User: What is the target, and where does the binder sit?

Model: It is dihydromonapterin reductase from Halomonas. The binder, an 82-residue miniprotein, covers an arginine-rich surface of helices and loops. All structures and binding effects here are computed, not measured.

User: Here are the sequences.

Target: MSASPILITGGAQRVGHYCAQRLLDDGHPLIVGYRREHASLEALRRRGAITLQGDFAERAGILDFIARLREETSALRAIVHNAASWAADAEDDGNGAHFERLFNVHMQAPYLINRHCRELLEACGEPQRDIVHITDHLALHGMKEHAAYAATKAGLDNLTRSFAALYAPRIQVNAIAPGPVMLNGEDDGAIGEDARLHSAMGLVPGPGVIYQSLRYLLDNRFTTGVTLTVDGGSAGC

Starting binder: MKYELNVLSEEDAVDKSDAIYTDPDFEEIPAEPFFSALSENVVQVDPASKKDGKVYLVYHEKSEDGDDDDYDLKVAEVTEVN

This is the structural model for those sequences.
């Protein structure tokens, strides 16, 4: 009997792809949620990952993804909610369409997946079952010009505590709030020049620190309802 | 010290990425020394991978043909320029 798979959403690109590769390194069967086809998915498939398309911009896409996930597996070891979208408030048409999309990707999808897939987690015969929300270190501090993004990430952060209370003791629910751990093309162009100034630690550590945090949560049987801020102290600068 | 990137084709990048992640002989080393060789469109760089004196970067670059959320997986061999 093989181990139960981990679901990671947004696993085709960036930190999600790195974490997906590292979960495979650690011997986890993997289901990778993705929106659009990318060559990175082929790399994961060659390693035995199952890939599952889902567009979380609307509720119907989320429900379709859930139905297909339930056809794919009868149990889950963990769910990592990493799917995200980025939009500035100025990109909205003035009618709130971007806010609605961000709500669906960041809050509605984790909410519906957690509710509909609780039984898959409970069916896992391993000693530990986990839900992990990937939030954002600035969500609870407010973000100039990204109010909708910040609000939906703060909402996701709060869902962590609600589901932790509801799903104890069989399922742990936690969040990771990343800071400036990645290179960011919106930070004045040239990579490496000022990236080190984004945190008190004075470095750009890469995605490895996010996976270290995920590994900790997956292995720690006494942590639930917690948000781990992994931002090099940037909020206190 | 100055570095150049020999960027692999998409198919070779997938093959090399698979090798990097599965072959235990690849040594993980910091990528930071090589950041200056990356274009400004790069949004994520994995730790660098070294085997037999060769250094590789696995990274994600903003796609020219996609929307704002589309990124391409790239692999490049790092060479020292002198």

Each candidate mutates the parent, the best binder so far. Take Pro47 to Asp with Tyr71 to Leu. Pro47 rests on the target's Tyr18, while Tyr71 lies against its Gln13 and Arg14 and makes backbone hydrogen bonds to Gln13 and His38. Is recognition compromised?

Model: Yes, predicted binding is worse, with no reliable pose. Losing either ring may cost packing.

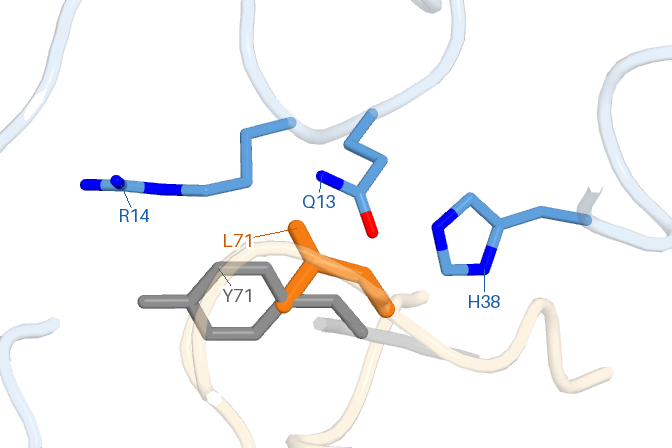
Tyr71 to Leu, overlaid on the parent's pose near Gln13, Arg14 and His38, with the old side chain gray, the new orange and target residues blue. Dashes in these pictures mark polar contacts in a single prediction; some don't hold up in repeat predictions, and the text doesn't count them.

User: Thr22, in a loop, leans on the target's Arg47. Does Thr22 to Pro give better affinity?

Model: Yes, better predicted affinity, so it becomes the parent. Proline keeps that contact, and the binder's Ser17 gains a hydrogen bond to the target's Gln21. The rigid ring may steady the loop after the first helix.

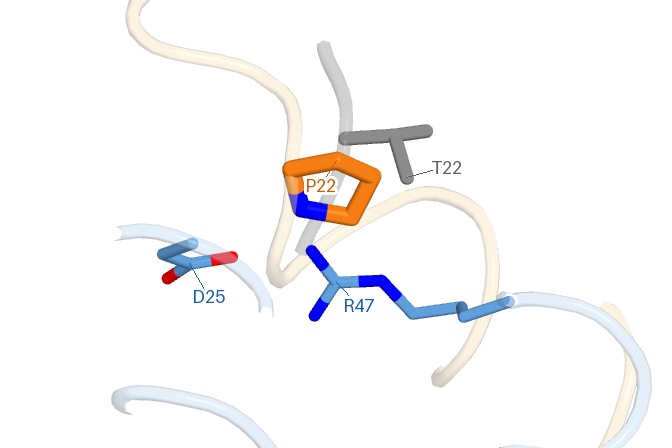
Thr22 to Pro beside the target's Asp25 and Arg47.

User: Consider Glu28 to Tyr, Gln44 to Tyr and His60 to Phe. Glu28 pairs with the target's Arg22. Gln44 hydrogen-bonds to the backbone of its Arg14 and Val15, nestling against Met182 and Pro207. His60 touches its Gln13, Arg14 and His17. Does the association weaken or strengthen?

Model: It weakens greatly in the prediction, leaving the pose uncertain. Three aromatics replace polar partners at once, so none can be singled out.

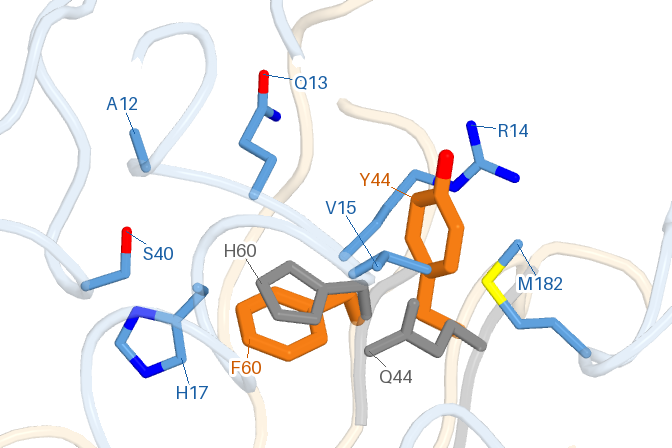
Gln44 to Tyr and His60 to Phe, overlaid on the parent's pose near the target's Arg14, Val15 and His17.

User: Tyr21 lies on the target's Tyr18 and Gln21, Gln44 holds the backbone as before, and Asp72 grazes its Gln13. Claim: Tyr21 to Phe, Gln44 to Ser and Asp72 to Glu make a better binder. Agree?

Model: Disagree; predicted binding is far worse, with no dependable pose. Serine may be too short for glutamine's hydrogen bonds, though the other mutations could contribute.

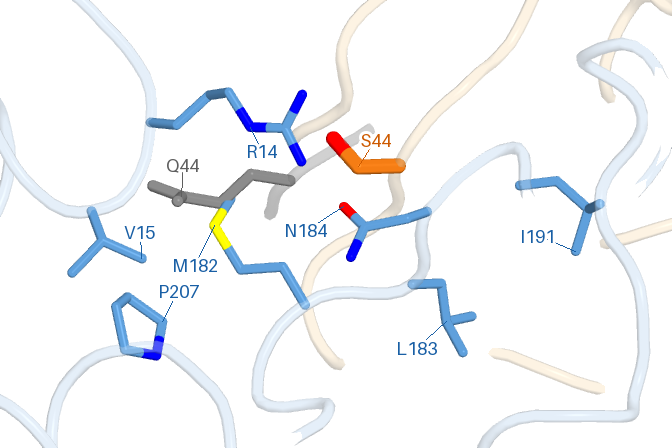
Gln44 to Ser near the target's Arg14, Val15 and Met182.

User: Glu10 touches the target's Ala39, Asp18 pairs with its Arg46, and Asp69 bonds with its Ser85, Trp86 and Arg101. Glu10 to Ala, Asp18 to Glu and Asp69 to Ser: keep or toss?

Model: Toss; modelled binding falls sharply and the placement is unclear. Losing Asp69's polar network is one possible cause, and removing two acids may not suit this basic surface.

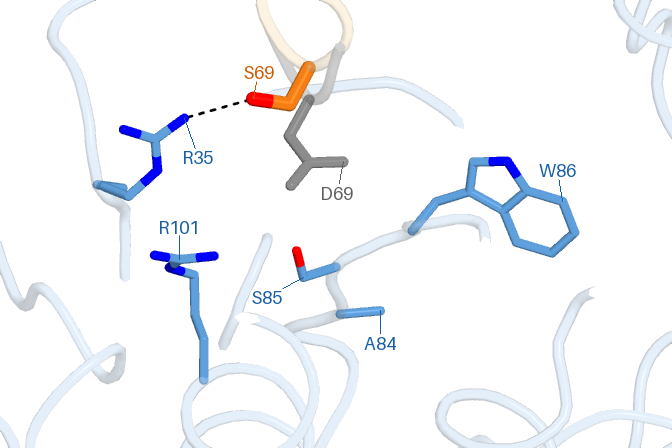
Asp69 to Ser near the target's Ser85, Trp86 and Arg101.

User: Asp70 forms a salt bridge with the target's Arg36 and a hydrogen bond with its His38. Would you keep Asp70 to Arg or drop it?

Model: Drop it; predicted binding suffers badly, and no convincing pose emerges. Reversing the charge probably turns attraction to Arg36 into repulsion.

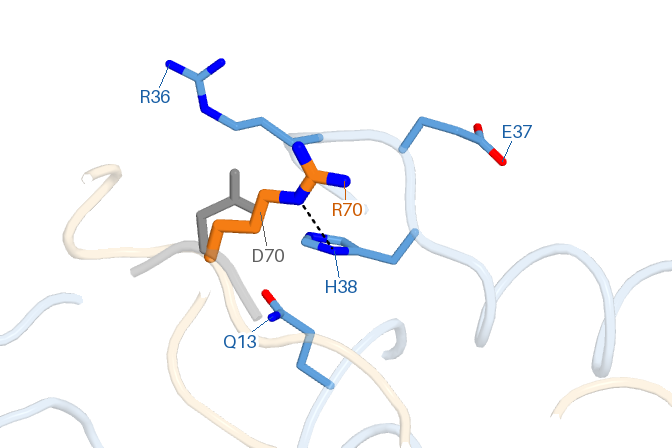
Asp70 to Arg facing the target's Arg36 and His38.

User: Leu38 brushes the target's Leu183 and Ile191, and Glu40 rests on Ile191. Do Leu38 to Ala and Glu40 to Lys compromise recognition?

Model: Yes, it is predicted to suffer. Alanine makes no lasting contact, lysine only skims the target's Gly185, and the binder's Val45 leaves Leu183. Packing along this edge seems to loosen.

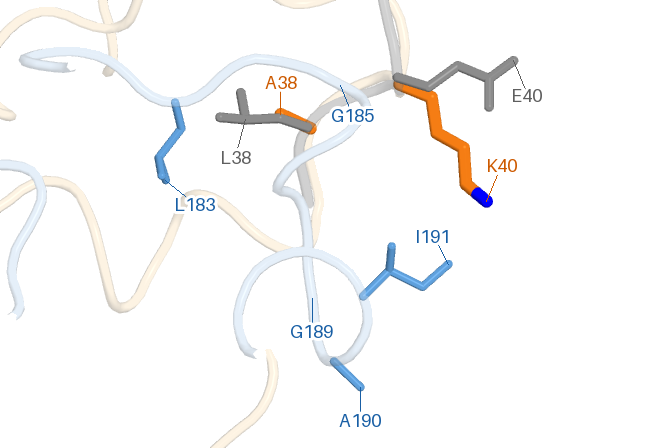
Leu38 to Ala and Glu40 to Lys near the target's Leu183, Gly185 and Ile191.

User: Gln44 still bonds to the target's backbone at Arg14 and Val15. Does Gln44 to Phe alone give better affinity?

Model: No, poorer predicted affinity, and the pose is in doubt. Phenylalanine cannot make those hydrogen bonds. Together with the tyrosine and serine candidates, this suggests the site needs glutamine's amide and reach.

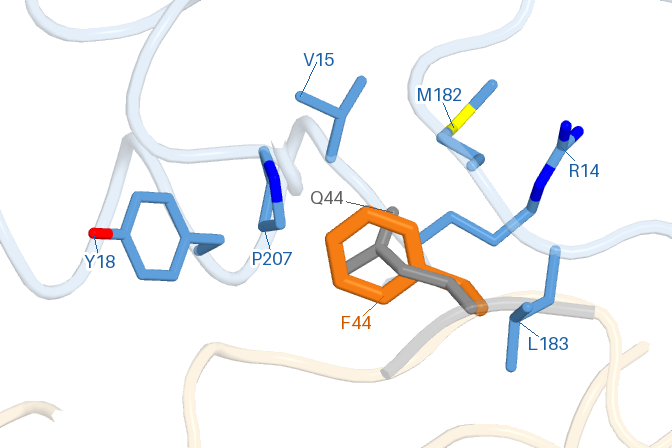
Gln44 to Phe near the target's Arg14, Val15 and Pro207.

User: Pro22 sits on the target's Arg47, and Glu32 just reaches its Val204 and Pro205. Do Pro22 to Thr and Glu32 to Gln weaken or strengthen the association?

Model: They are predicted to weaken it, without a settled pose. Undoing the helpful proline could explain that, leaving Glu32's role open.

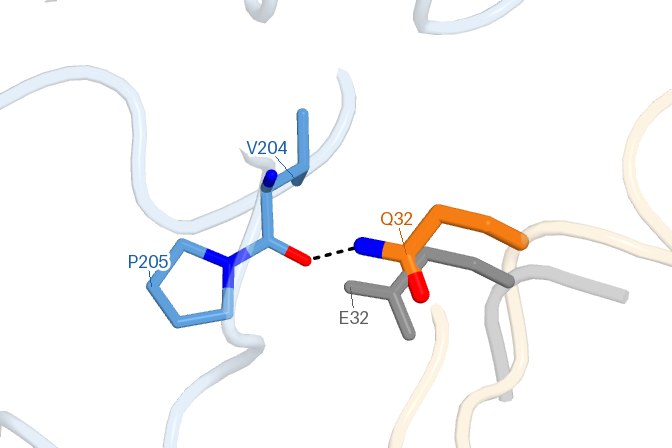
Glu32 to Gln near the target's Val204 and Pro205.

User: Asp18, on the first helix, forms a salt bridge with the target's Arg46. Claim: Asp18 to Val binds better. Agree?

Model: Agree, it is predicted to, and it becomes the parent. Valine nestles against the target's Ala43, Arg46 and Arg47, while the binder's Glu32 gains a salt bridge to Arg196. Arginine has a nonpolar stem, and covering it may be worth more than an exposed charge pair.

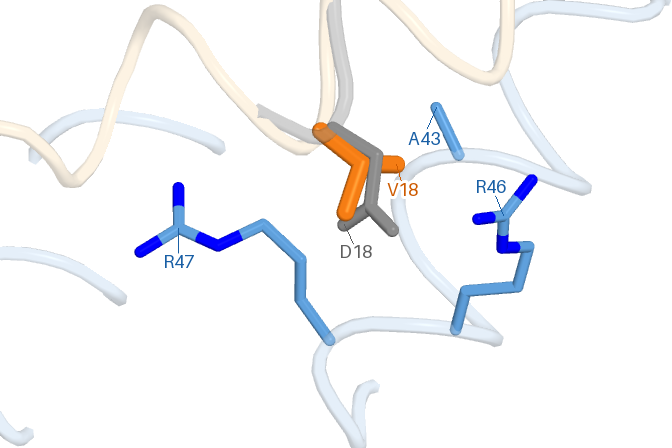
Asp18 to Val against the target's Ala43, Arg46 and Arg47.

User: Glu40 now only grazes the target's Gly185 and Ile191. Glu40 to Arg: keep or toss?

Model: Either; predicted binding is about the same, so the parent stays. Arginine hydrogen-bonds to the target's backbone at Asp187 and Gly189, but such peripheral bonds may do little more than replace those to water.

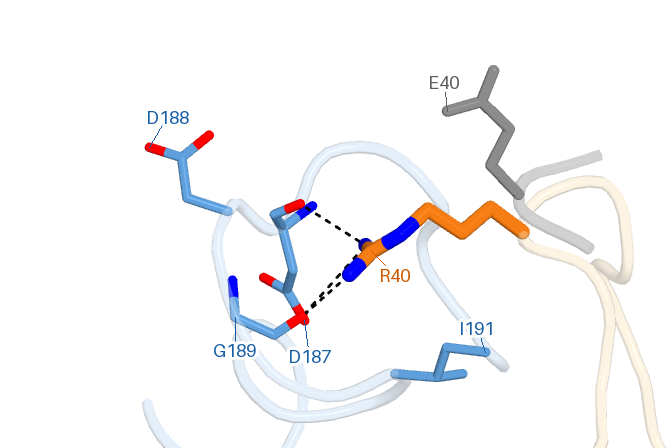
Glu40 to Arg near the target's Asp187 and Gly189.

User: His60 lies against the target's Gln13, Arg14 and His17, hydrogen-bonding to Arg14's backbone. Asp72 has no stable partner. Would you keep or drop His60 to Phe with Asp72 to Asn?

Model: Keep them; computed binding improves, making this the parent. Phenylalanine gives up the hydrogen bond but retains the packing and adds the target's Ser40, while asparagine brushes its His38. The larger ring may fill the space better, though neither mutation appears alone.

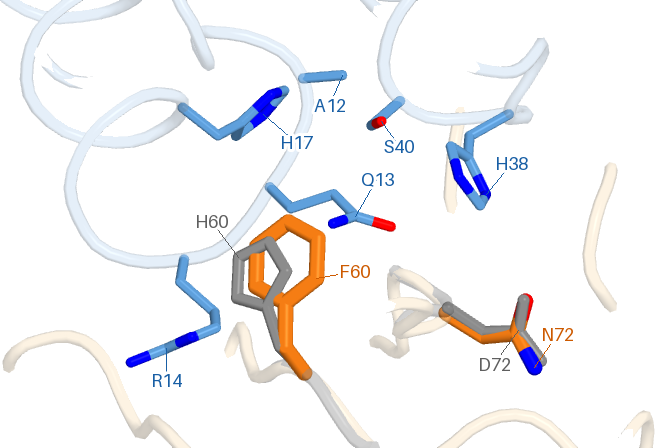
His60 to Phe and Asp72 to Asn near the target's Arg14, His17, His38 and Ser40.

User: Pro22 still meets the target's Arg47. Does Pro22 to Thr by itself compromise recognition?

Model: Yes, in the prediction it does. Threonine also touches Arg47, but the binder's Tyr21 shifts from the target's Tyr18 to Arg47. Proline's value probably lies in shaping the backbone.

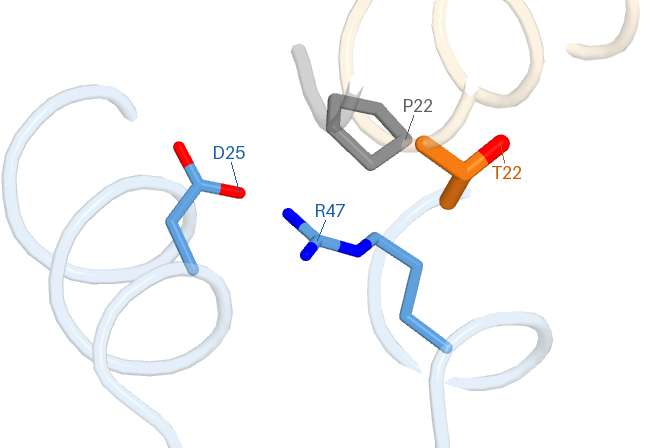
Pro22 to Thr beside the target's Asp25 and Arg47.

User: Pro47 rests on the target's Tyr18. Does Pro47 to His give better affinity?

Model: No, poorer expected affinity. Histidine only skims Tyr18 and Arg22, and the binder's Asp70 loses its hydrogen bond to the target's His38. As with the aspartate candidate, a polar residue seems a poor substitute for this compact ring.

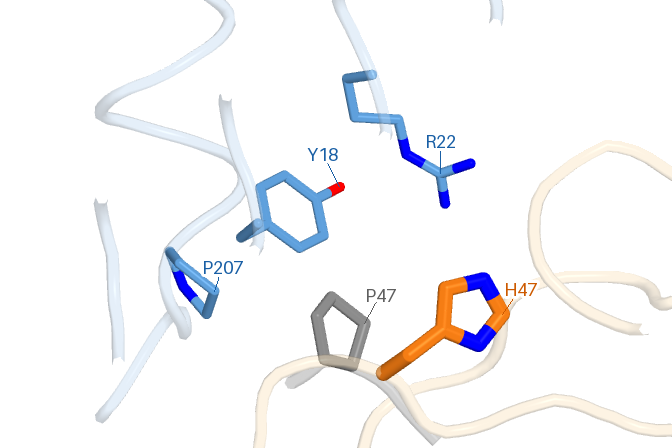
Pro47 to His near the target's Tyr18, Arg22 and Pro207.

User: Ser17 grazes the target's Gln21 and Ala43, Tyr21 lies on its Tyr18 and Gln21, and Asp46 touches Tyr18. Do Ser17 to Val, Tyr21 to Phe and Asp46 to Asn weaken or strengthen the association?

Model: They strengthen it in the model, and all carry forward. Valine settles on Ala43, phenylalanine adds the target's Arg22, asparagine stays on Tyr18, and the binder's Glu28 gains a hydrogen bond to Tyr18. A more nonpolar helix face may help, but the credit cannot be divided.

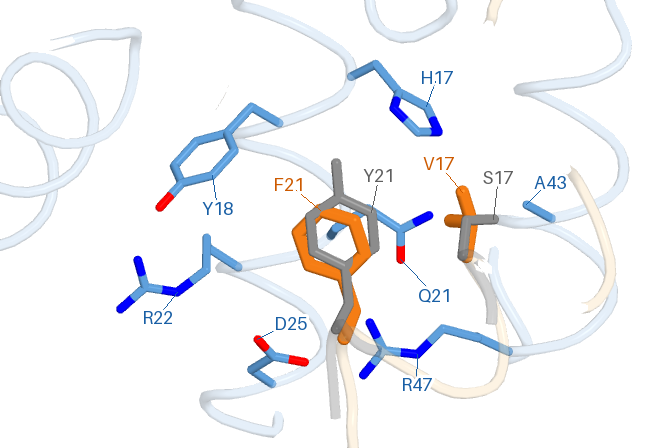
Ser17 to Val and Tyr21 to Phe near the target's Tyr18, Gln21, Arg22 and Ala43.

User: Val43 touches the target's Arg14, Asn46 its Tyr18, and Phe60 its Gln13, Arg14, His17 and Ser40. Claim: Val43 to Phe, Asn46 to Asp and Phe60 to Tyr bind better. Agree?

Model: Disagree; predicted binding is far worse, with no trustworthy pose. Two larger side chains may crowd Arg14, although the restored charge could also matter.

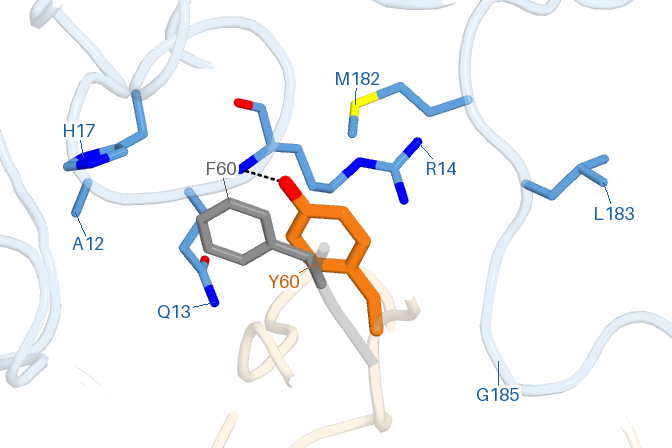
Phe60 to Tyr near the target's Gln13, Arg14 and His17.

User: Which design is best overall?

Model: The parent carrying Val17, Val18, Phe21, Pro22, Asn46, Phe60 and Asn72. It has a confidently modelled interface and is predicted to bind far better than the start.

Its sequence: MKYELNVLSEEDAVDKVVAIFPDPDFEEIPAEPFFSALSENVVQVNPASKKDGKVYLVYFEKSEDGDDDDYNLKVAEVTEVN

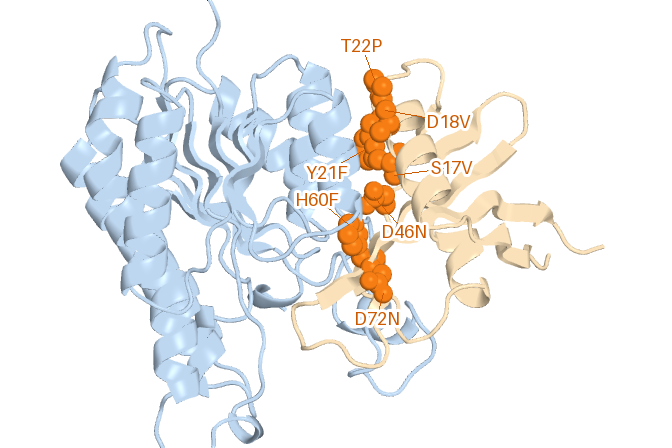
The final complex, with the target pale blue, the binder pale orange and mutated side chains as orange spheres.

User: What does this target want from a binder?

Model: The predictions favor Gln44 bonding to the target's backbone at Arg14 and Val15, an acidic Asp70 facing its Arg36, nonpolar Val18 against its Ala43 and Arg46, and prolines at binder positions 22 and 47.

With support only from grouped mutations, they also favor Val17 and Phe21 on the first helix, Phe60 and Tyr71 against the target's Gln13 and Arg14, and Asp69 by its Ser85. Binder position 40 accepts glutamate or arginine.

They argue against replacing Gln44 or either proline, putting positive charge opposite the target's Arg36 and, less certainly, adding more bulk around its Arg14.